User: The target is an ArsR family transcriptional regulator from Pseudomonadota, and the binder is a nanobody, numbered sequentially.

Target: MDAFSIQKARREQTRWRVLCWLDAHRPERMTDLALLALVQTLYQDATIHELQRELDYLADRNLLSIKRKGERWAMRLTYQGVDIVEYTVPCPDGIGRPKNPA

Starting binder: EVQLVESGGGLVQPGGSLRLSCAASGGTFSERIWGWFRQAPGKEREFVAAINADEGTTAYADSVKGRFTISADNSKNTAYLQMNSLKPEDTAVYYCAKENRRGGFDWGQGTLVTVSS

A model of the two together, with the target as the first chain:
Amino acid sequence: MDAFSIQKARREQTRWRVLCWLDAHRPERMTDLALLALVQTLYQDATIHELQRELDYLADRNLLSIKRKGERWAMRLTYQGVDIVEYTVPCPDGIGRPKNPA
Amino acid sequence: EVQLVESGGGLVQPGGSLRLSCAASGGTFSERIWGWFRQAPGKEREFVAAINADEGTTAYADSVKGRFTISADNSKNTAYLQMNSLKPEDTAVYYCAKENRRGGFDWGQGTLVTVSS
Repeated sequence: MDAFSIQKARREQTRWRVLCWLDAHRPERMTDLALLALVQTLYQDATIHELQRELDYLADRNLLSIKRKGERWAMRLTYQGVDIVEYTVPCPDGIGRPKNPA
Repeated sequence: EVQLVESGGGLVQPGGSLRLSCAASGGTFSERIWGWFRQAPGKEREFVAAINADEGTTAYADSVKGRFTISADNSKNTAYLQMNSLKPEDTAVYYCAKENRRGGFDWGQGTLVTVSS
């Protein structure tokens, strides 16, 4: 697998896992530091900047909201984000949702 | 689908140690990430530690780094949290979390840890 395909898969998986972890954590917000720790169990070299890019990607599509408290971010799913995780709507391109729910 | 049972909580003095266990049963078997979260009275639930049980990769919240150690035993389908040098601010209900097939978490019901003189 070439480097481009590996990075694409990593971004798409990160986006999906963030949505899933936020769903599991509802109704509380989850901080970017907590999400980074979880991403690092999959991609040990993940950085805060890498994660924040994926959080912005998801926020731009209205799947989560970001609240800034000083230099820390806190995220919660929007209703549209919940619909993605619960498989009640089609998944947009760029998010690595498995085809079938568990 | 997966049932998680935490144990090992209790009352301990500051500076003391506790070891929490979380045994999983039912469900499927390729899910590799375990986590521990905690919720103190009147506060939001917060991340404590996570491990990728296949690779041994761990991550910790800054507030517990150096004092807490997460581990997993795949043969027993169990995760552990060794908590050393406990402080009153570690008082919380501790929740075990286990990766599900979709990439999120299933939760245990929690075990209370009280750190008090």

Expert: All structures and binding outcomes here are model predictions, and experiments might show something different.

User: Would Arg32Tyr, in the binder's CDR1, strengthen its grip on the target?

Expert: No, the predicted grip is far weaker. Arg32 sits near the like charge of target Arg17, which tyrosine would relieve, but the variant has no reliable pose, so the cause is unclear. The starting design remains the parent, the best so far.

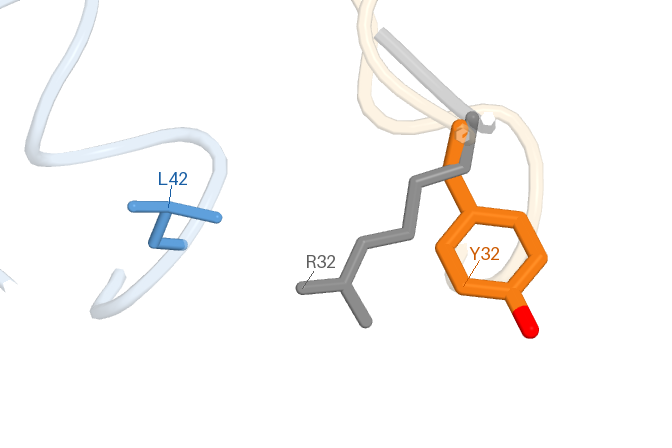
Arg32Tyr near target Leu42, with the old side chain gray, the new one orange and target residues blue. Dashes in these pictures mark polar contacts in a single prediction; only those that persist from model to model count as bonds in the text.

User: What is the expected outcome of Gly103Ile, in CDR3?

Expert: Binding is likely much impaired. The Gly103 backbone hydrogen-bonds to target Arg17 and Trp21. Isoleucine trades those bonds for packing against target Trp16 and Cys20, and binder Arg102 loses its bond to Trp16. A branched side chain probably forces the loop out of position.

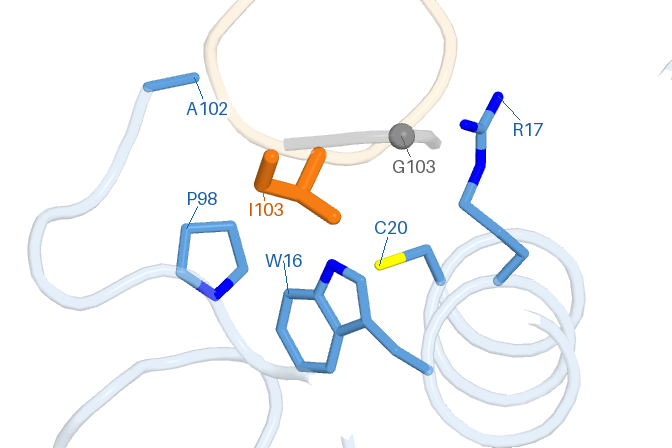
Gly103Ile with target Trp16, Arg17 and Cys20.

User: If a variant with Asn52Phe and Thr57Asn in CDR2 were built, would it beat the parent?

Expert: Probably not; it is predicted to fall far short. In the parent, Asn52 rests against target Thr41 and hydrogen-bonds to its backbone, while Thr57 touches target Gln44. Phenylalanine cannot make that bond, but with two replacements and no dependable pose, neither can be singled out.

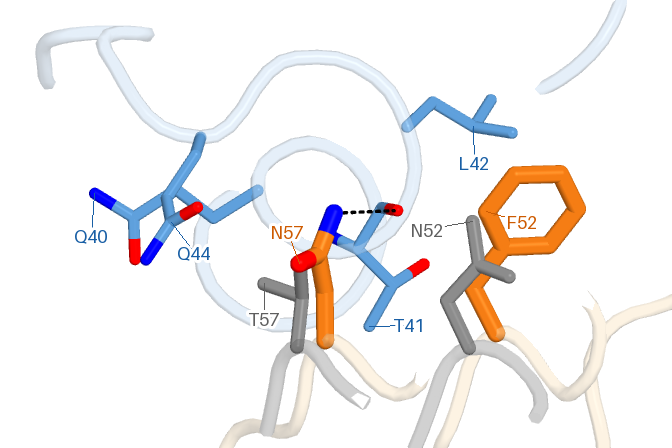
Asn52Phe and Thr57Asn with target Thr41, Leu42 and Gln44.

User: Should Arg32Lys with Arg102Gln bind worse than the parent?

Expert: No, it should bind better, and this variant becomes the parent. Lys32 has no steady target contact, so the close approach to target Arg17 disappears. In CDR3, Gln102 keeps the backbone hydrogen bond to target Trp16, gives up arginine's bond to target Val85, and lies against target Pro101 and Ala102. Reduced charge repulsion may help, though either replacement could be responsible.

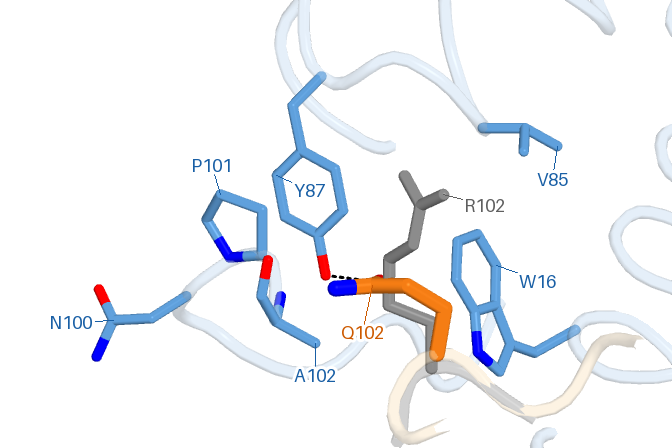
Arg102Gln with target Trp16, Val85, Pro101 and Ala102.

User: Does Gly104Phe, in CDR3, make the binder less effective?

Expert: Yes, far less effective in the model. Gly104 only grazes target Cys20 and Trp21, whereas phenylalanine packs against target Trp16 and Ala102. However, binder Gly103 and Arg45 lose their backbone bonds to target Arg17 and His25, respectively. Accommodating the ring seems to cost more than its packing returns.

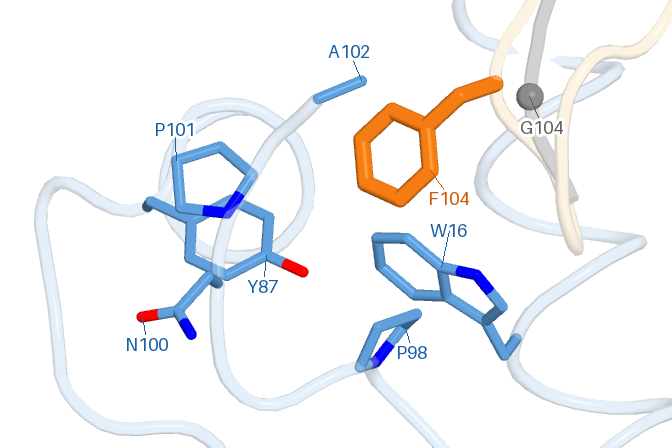
Gly104Phe with target Trp16, Pro101 and Ala102, the parent laid onto the variant's pose.

User: Would Ala59Leu, in CDR2, tighten binding?

Expert: No, it is predicted to weaken binding greatly. Ala59 meets target Ala37, one small side chain against another on a helix. Leucine may be too large for that fit, although the model cannot place this variant with confidence.

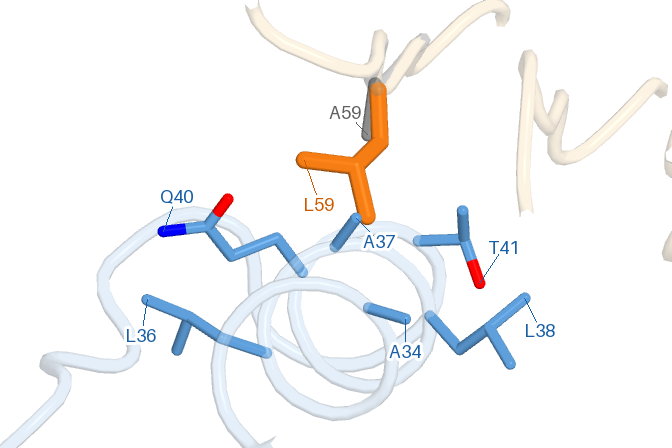
Ala59Leu near target Ala37 and Thr41, the variant laid onto the parent's pose.

User: How is Glu55Asn with Gly104Val expected to compare with the parent?

Expert: It is likely much worse. Binder position 55 just brushes target Thr41 either way, and Val104 hardly reaches target Trp16 and Cys20. Binder Glu31 gains a salt bridge to target Arg17, but Gly103 loses both backbone bonds, and Phe105 shifts from target Leu38 to Ala24. This suggests a displaced CDR3, though the two replacements are not separated.

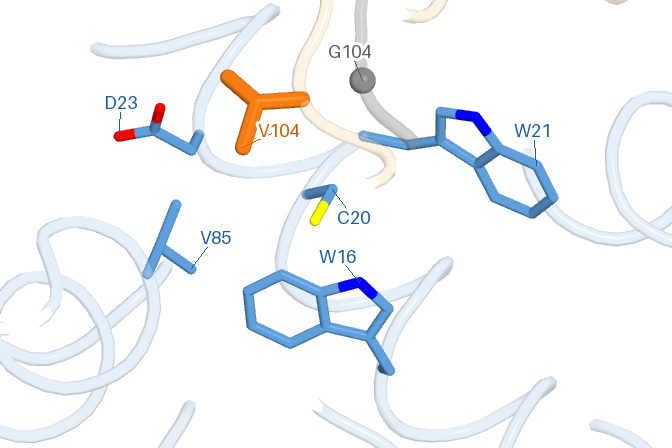
Gly104Val with target Trp16, Cys20 and Trp21.

User: Would a Thr57Ser variant outperform the parent?

Expert: Probably not; its predicted binding is far poorer. Serine drops a methyl group but still touches target Gln44, as threonine does. The contacts do not explain so large a loss.

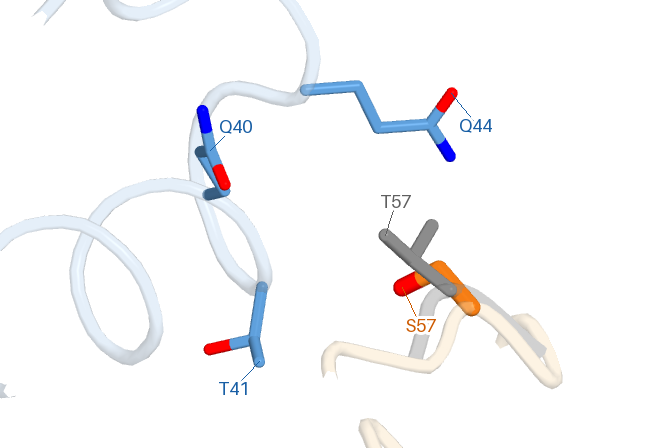
Thr57Ser with target Thr41 and Gln44.

User: Should we expect worse binding from Asn52Ser with Gly104Met?

Expert: Yes, much worse is expected, and no trustworthy pose emerges. Serine may be too short to reproduce Asn52's bond to target Thr41, while methionine adds bulk beside target Cys20 and Trp21. Either could be the cause.

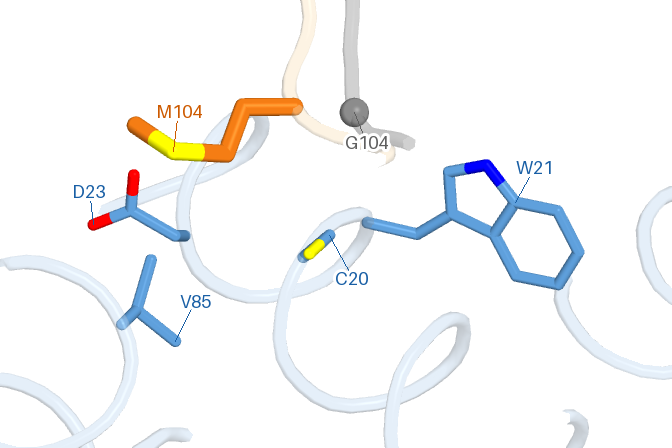
Gly104Met with target Cys20 and Trp21.

User: Does Thr57Tyr reduce the binder's effectiveness?

Expert: No, it is predicted to be more effective, so Tyr57 joins Lys32 and Gln102 in the parent. Threonine touches only target Gln44, while tyrosine covers both Gln44 and Thr41. The broad ring probably buries more surface at the end of this target helix.

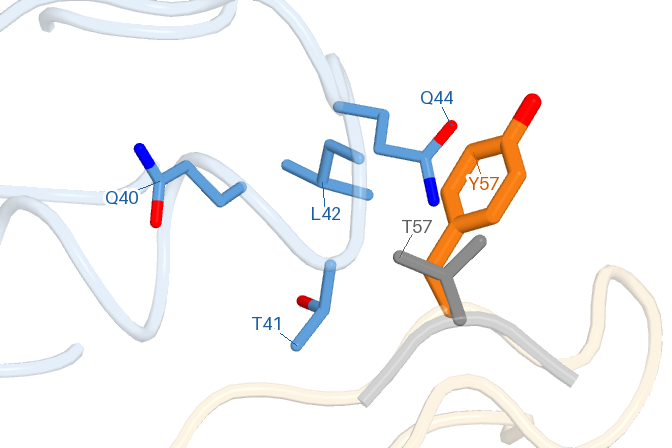
Thr57Tyr with target Thr41 and Gln44.

User: Would Glu99Ile with Gln102Tyr, both in CDR3, give a stronger grip?

Expert: No, the modelled grip is much weaker. Glu99 forms a salt bridge with target Arg17, whereas isoleucine packs against target Trp21. Tyr102 retains the backbone bond to target Trp16. Binder Glu31 now pairs with Arg17, but Gly103 loses its bond to that arginine. Disturbing the contacts around Arg17 is a plausible cause, though Tyr102 may contribute.

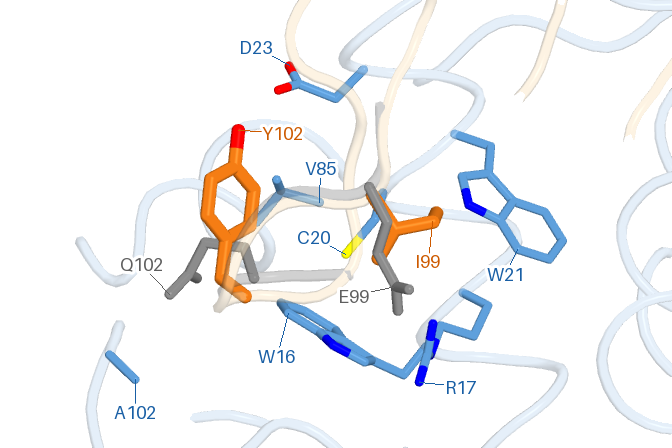
Glu99Ile and Gln102Tyr with target Trp16, Arg17 and Trp21.

User: What is predicted for Ala50Lys with Phe105Trp?

Expert: Binding is likely much impaired, with no reliable pose. Ala50 in CDR2 lightly touches target Leu38 and Thr41, and Phe105 in CDR3 packs against target Trp21 and Leu38. Lysine might bury a charge, or tryptophan might overfill this hydrophobic patch; the variant cannot distinguish them.

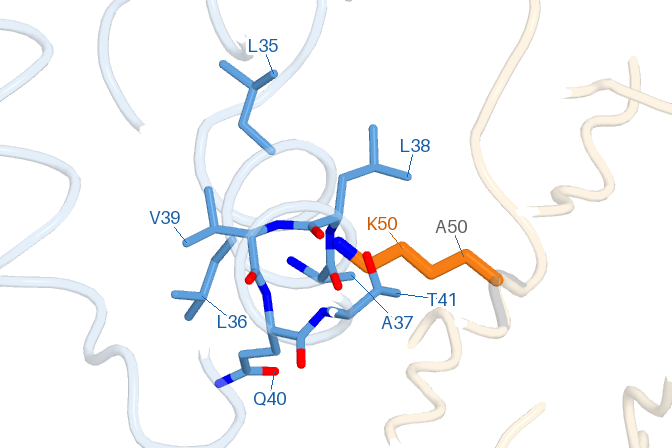
Ala50Lys near target Leu38 and Thr41, the variant laid onto the parent's pose.

User: If built, would Gly104His bind better than the parent?

Expert: Probably not; it should fall well short. Histidine reaches target Trp16 and Val85, beyond glycine's faint contacts. Yet binder Gly103 loses both backbone bonds, and Phe105 leaves target Leu38 for Ala24. As with phenylalanine, the side chain appears to gain contacts at its neighbors' expense.

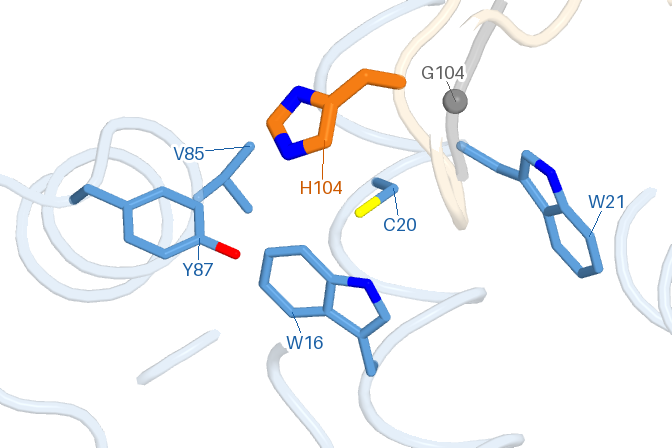
Gly104His with target Trp16, Trp21 and Val85.

User: Should Asn52Leu bind worse than the parent?

Expert: Yes, far worse by prediction. Leucine is close to asparagine in size, but its side chain cannot hydrogen-bond to the backbone of target Thr41. This single replacement suggests that the amide matters, though the pose is too uncertain to confirm why.

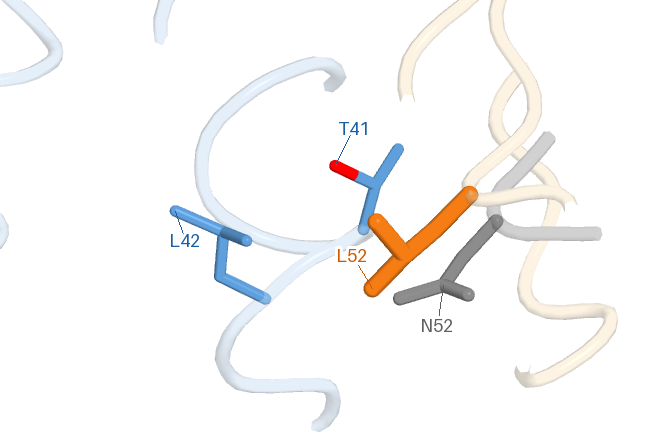
Asn52Leu with target Thr41 and Leu42.

User: Does Tyr57Thr with Phe105Leu make the binder less effective?

Expert: Yes, the computed loss is large. Thr57 keeps target Gln44 but loses Thr41, undoing the earlier gain. Leu105 keeps target Trp21 but loses Leu38, and binder Arg45 loses its backbone bond to target Glu28. Both smaller side chains cover less of the target, but leucine's own share of the loss is unknown.

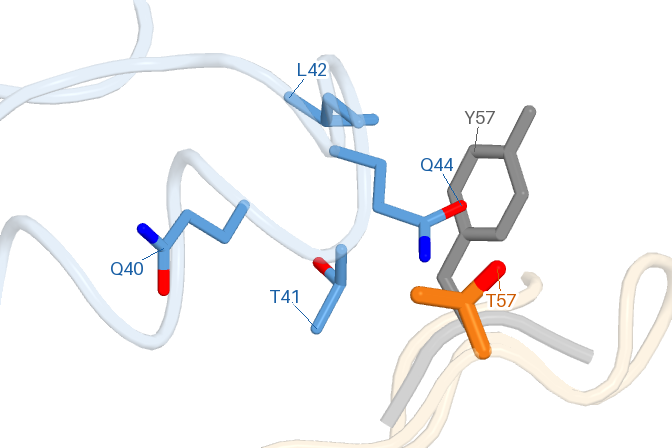
Tyr57Thr with target Thr41 and Gln44.

User: Would Ile33His, in CDR1, strengthen the grip?

Expert: No, the grip is predicted to weaken sharply. Ile33 packs against target Thr41 and Leu42. A flat, polar ring may suit that largely nonpolar surface poorly, but there is no dependable pose to show it.

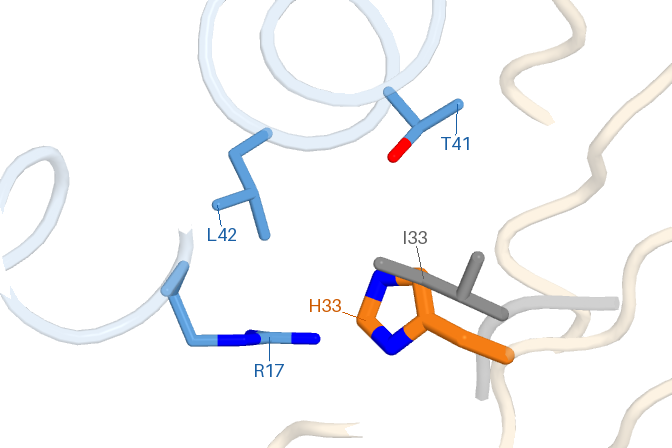
Ile33His with target Arg17, Thr41 and Leu42.

User: What is the expected outcome of Ile33Arg?

Expert: Binding is likely impaired, though less severely than with histidine. Arginine preserves the packing against target Thr41 and Leu42 and adds a hydrogen bond to the Thr41 backbone. It also brings positive charge near target Arg17, and binder Arg45 loses its backbone bond to target Glu28. Repulsion may outweigh the new bond.

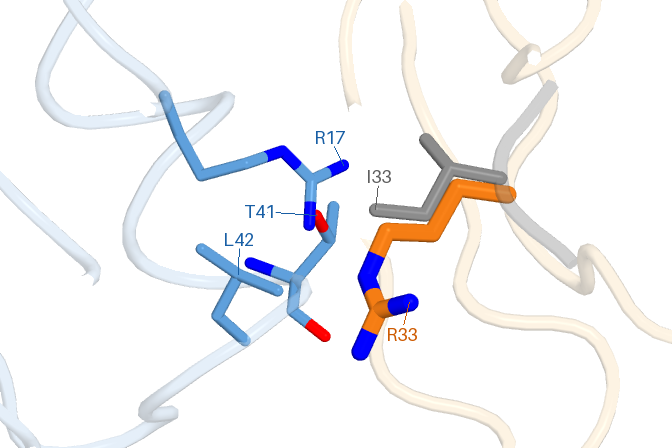
Ile33Arg with target Arg17, Thr41 and Leu42.

User: Would a Gly104Asp variant beat the parent?

Expert: Probably not; it is predicted to fall far behind. Aspartate touches target Ala24 and hydrogen-bonds to its backbone, but sits near the like charge of target Asp23. Binder Arg45 gains a bond to target His25 and loses one to Glu28, and Gly103 again loses its bond to target Arg17. Since uncharged replacements also fare badly, the shared problem is probably having a side chain here at all.

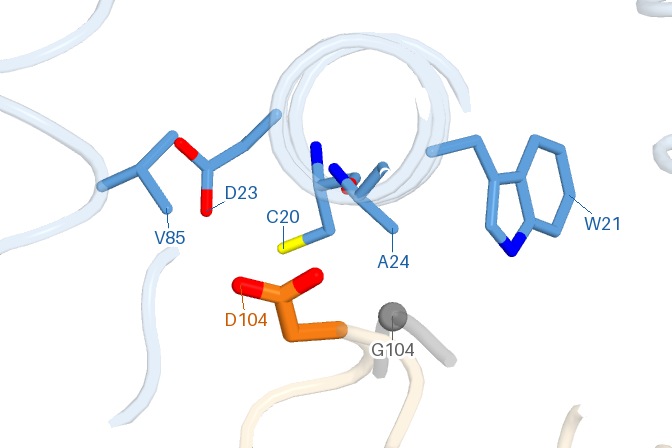
Gly104Asp with target Trp21, Asp23 and Ala24.

User: Which design is best overall?

Expert: The one carrying Arg32Lys, Thr57Tyr and Arg102Gln. It is predicted to bind far better than the starting design, with a confidently modelled interface.

Its sequence: EVQLVESGGGLVQPGGSLRLSCAASGGTFSEKIWGWFRQAPGKEREFVAAINADEGYTAYADSVKGRFTISADNSKNTAYLQMNSLKPEDTAVYYCAKENRQGGFDWGQGTLVTVSS

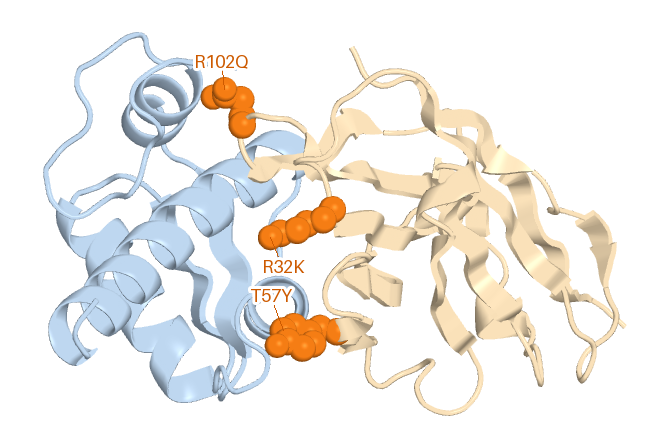
The final complex, with the target pale blue, the binder pale orange and the side chains that differ from the start as orange spheres.

User: What does this target want from a binder?

Expert: The predictions favor a CDR3 whose backbone stays close to the target helix carrying Trp16, Arg17 and Trp21. That means glycine at binder positions 103 and 104, with the backbones of Gln102 and Gly103 making the hydrogen bonds. They also appear to favor an acidic residue at 99 to pair with target Arg17, and phenylalanine at 105 to span target Trp21 and Leu38, though those two positions change only alongside others.

Along the target's Ala37 to Gln44 stretch, they favor hydrophobic isoleucine at binder position 33, asparagine's amide at 52, a broad tyrosine ring at 57 and small alanine at 59.

The binder's framework carries contacts too, all untested by replacement. Phe37 meets target His25 and Met30, Phe47 covers target Ala34, Ala37 and Leu38, and Trp107 meets target Ala24. Binder Gln39, Glu44 and Arg45 gather around target Glu28, with Arg45 forming a salt bridge.

The predictions argue against positive charge close to target Arg17, added bulk at binder positions 59, 103 and 104, and new packing that costs existing backbone hydrogen bonds.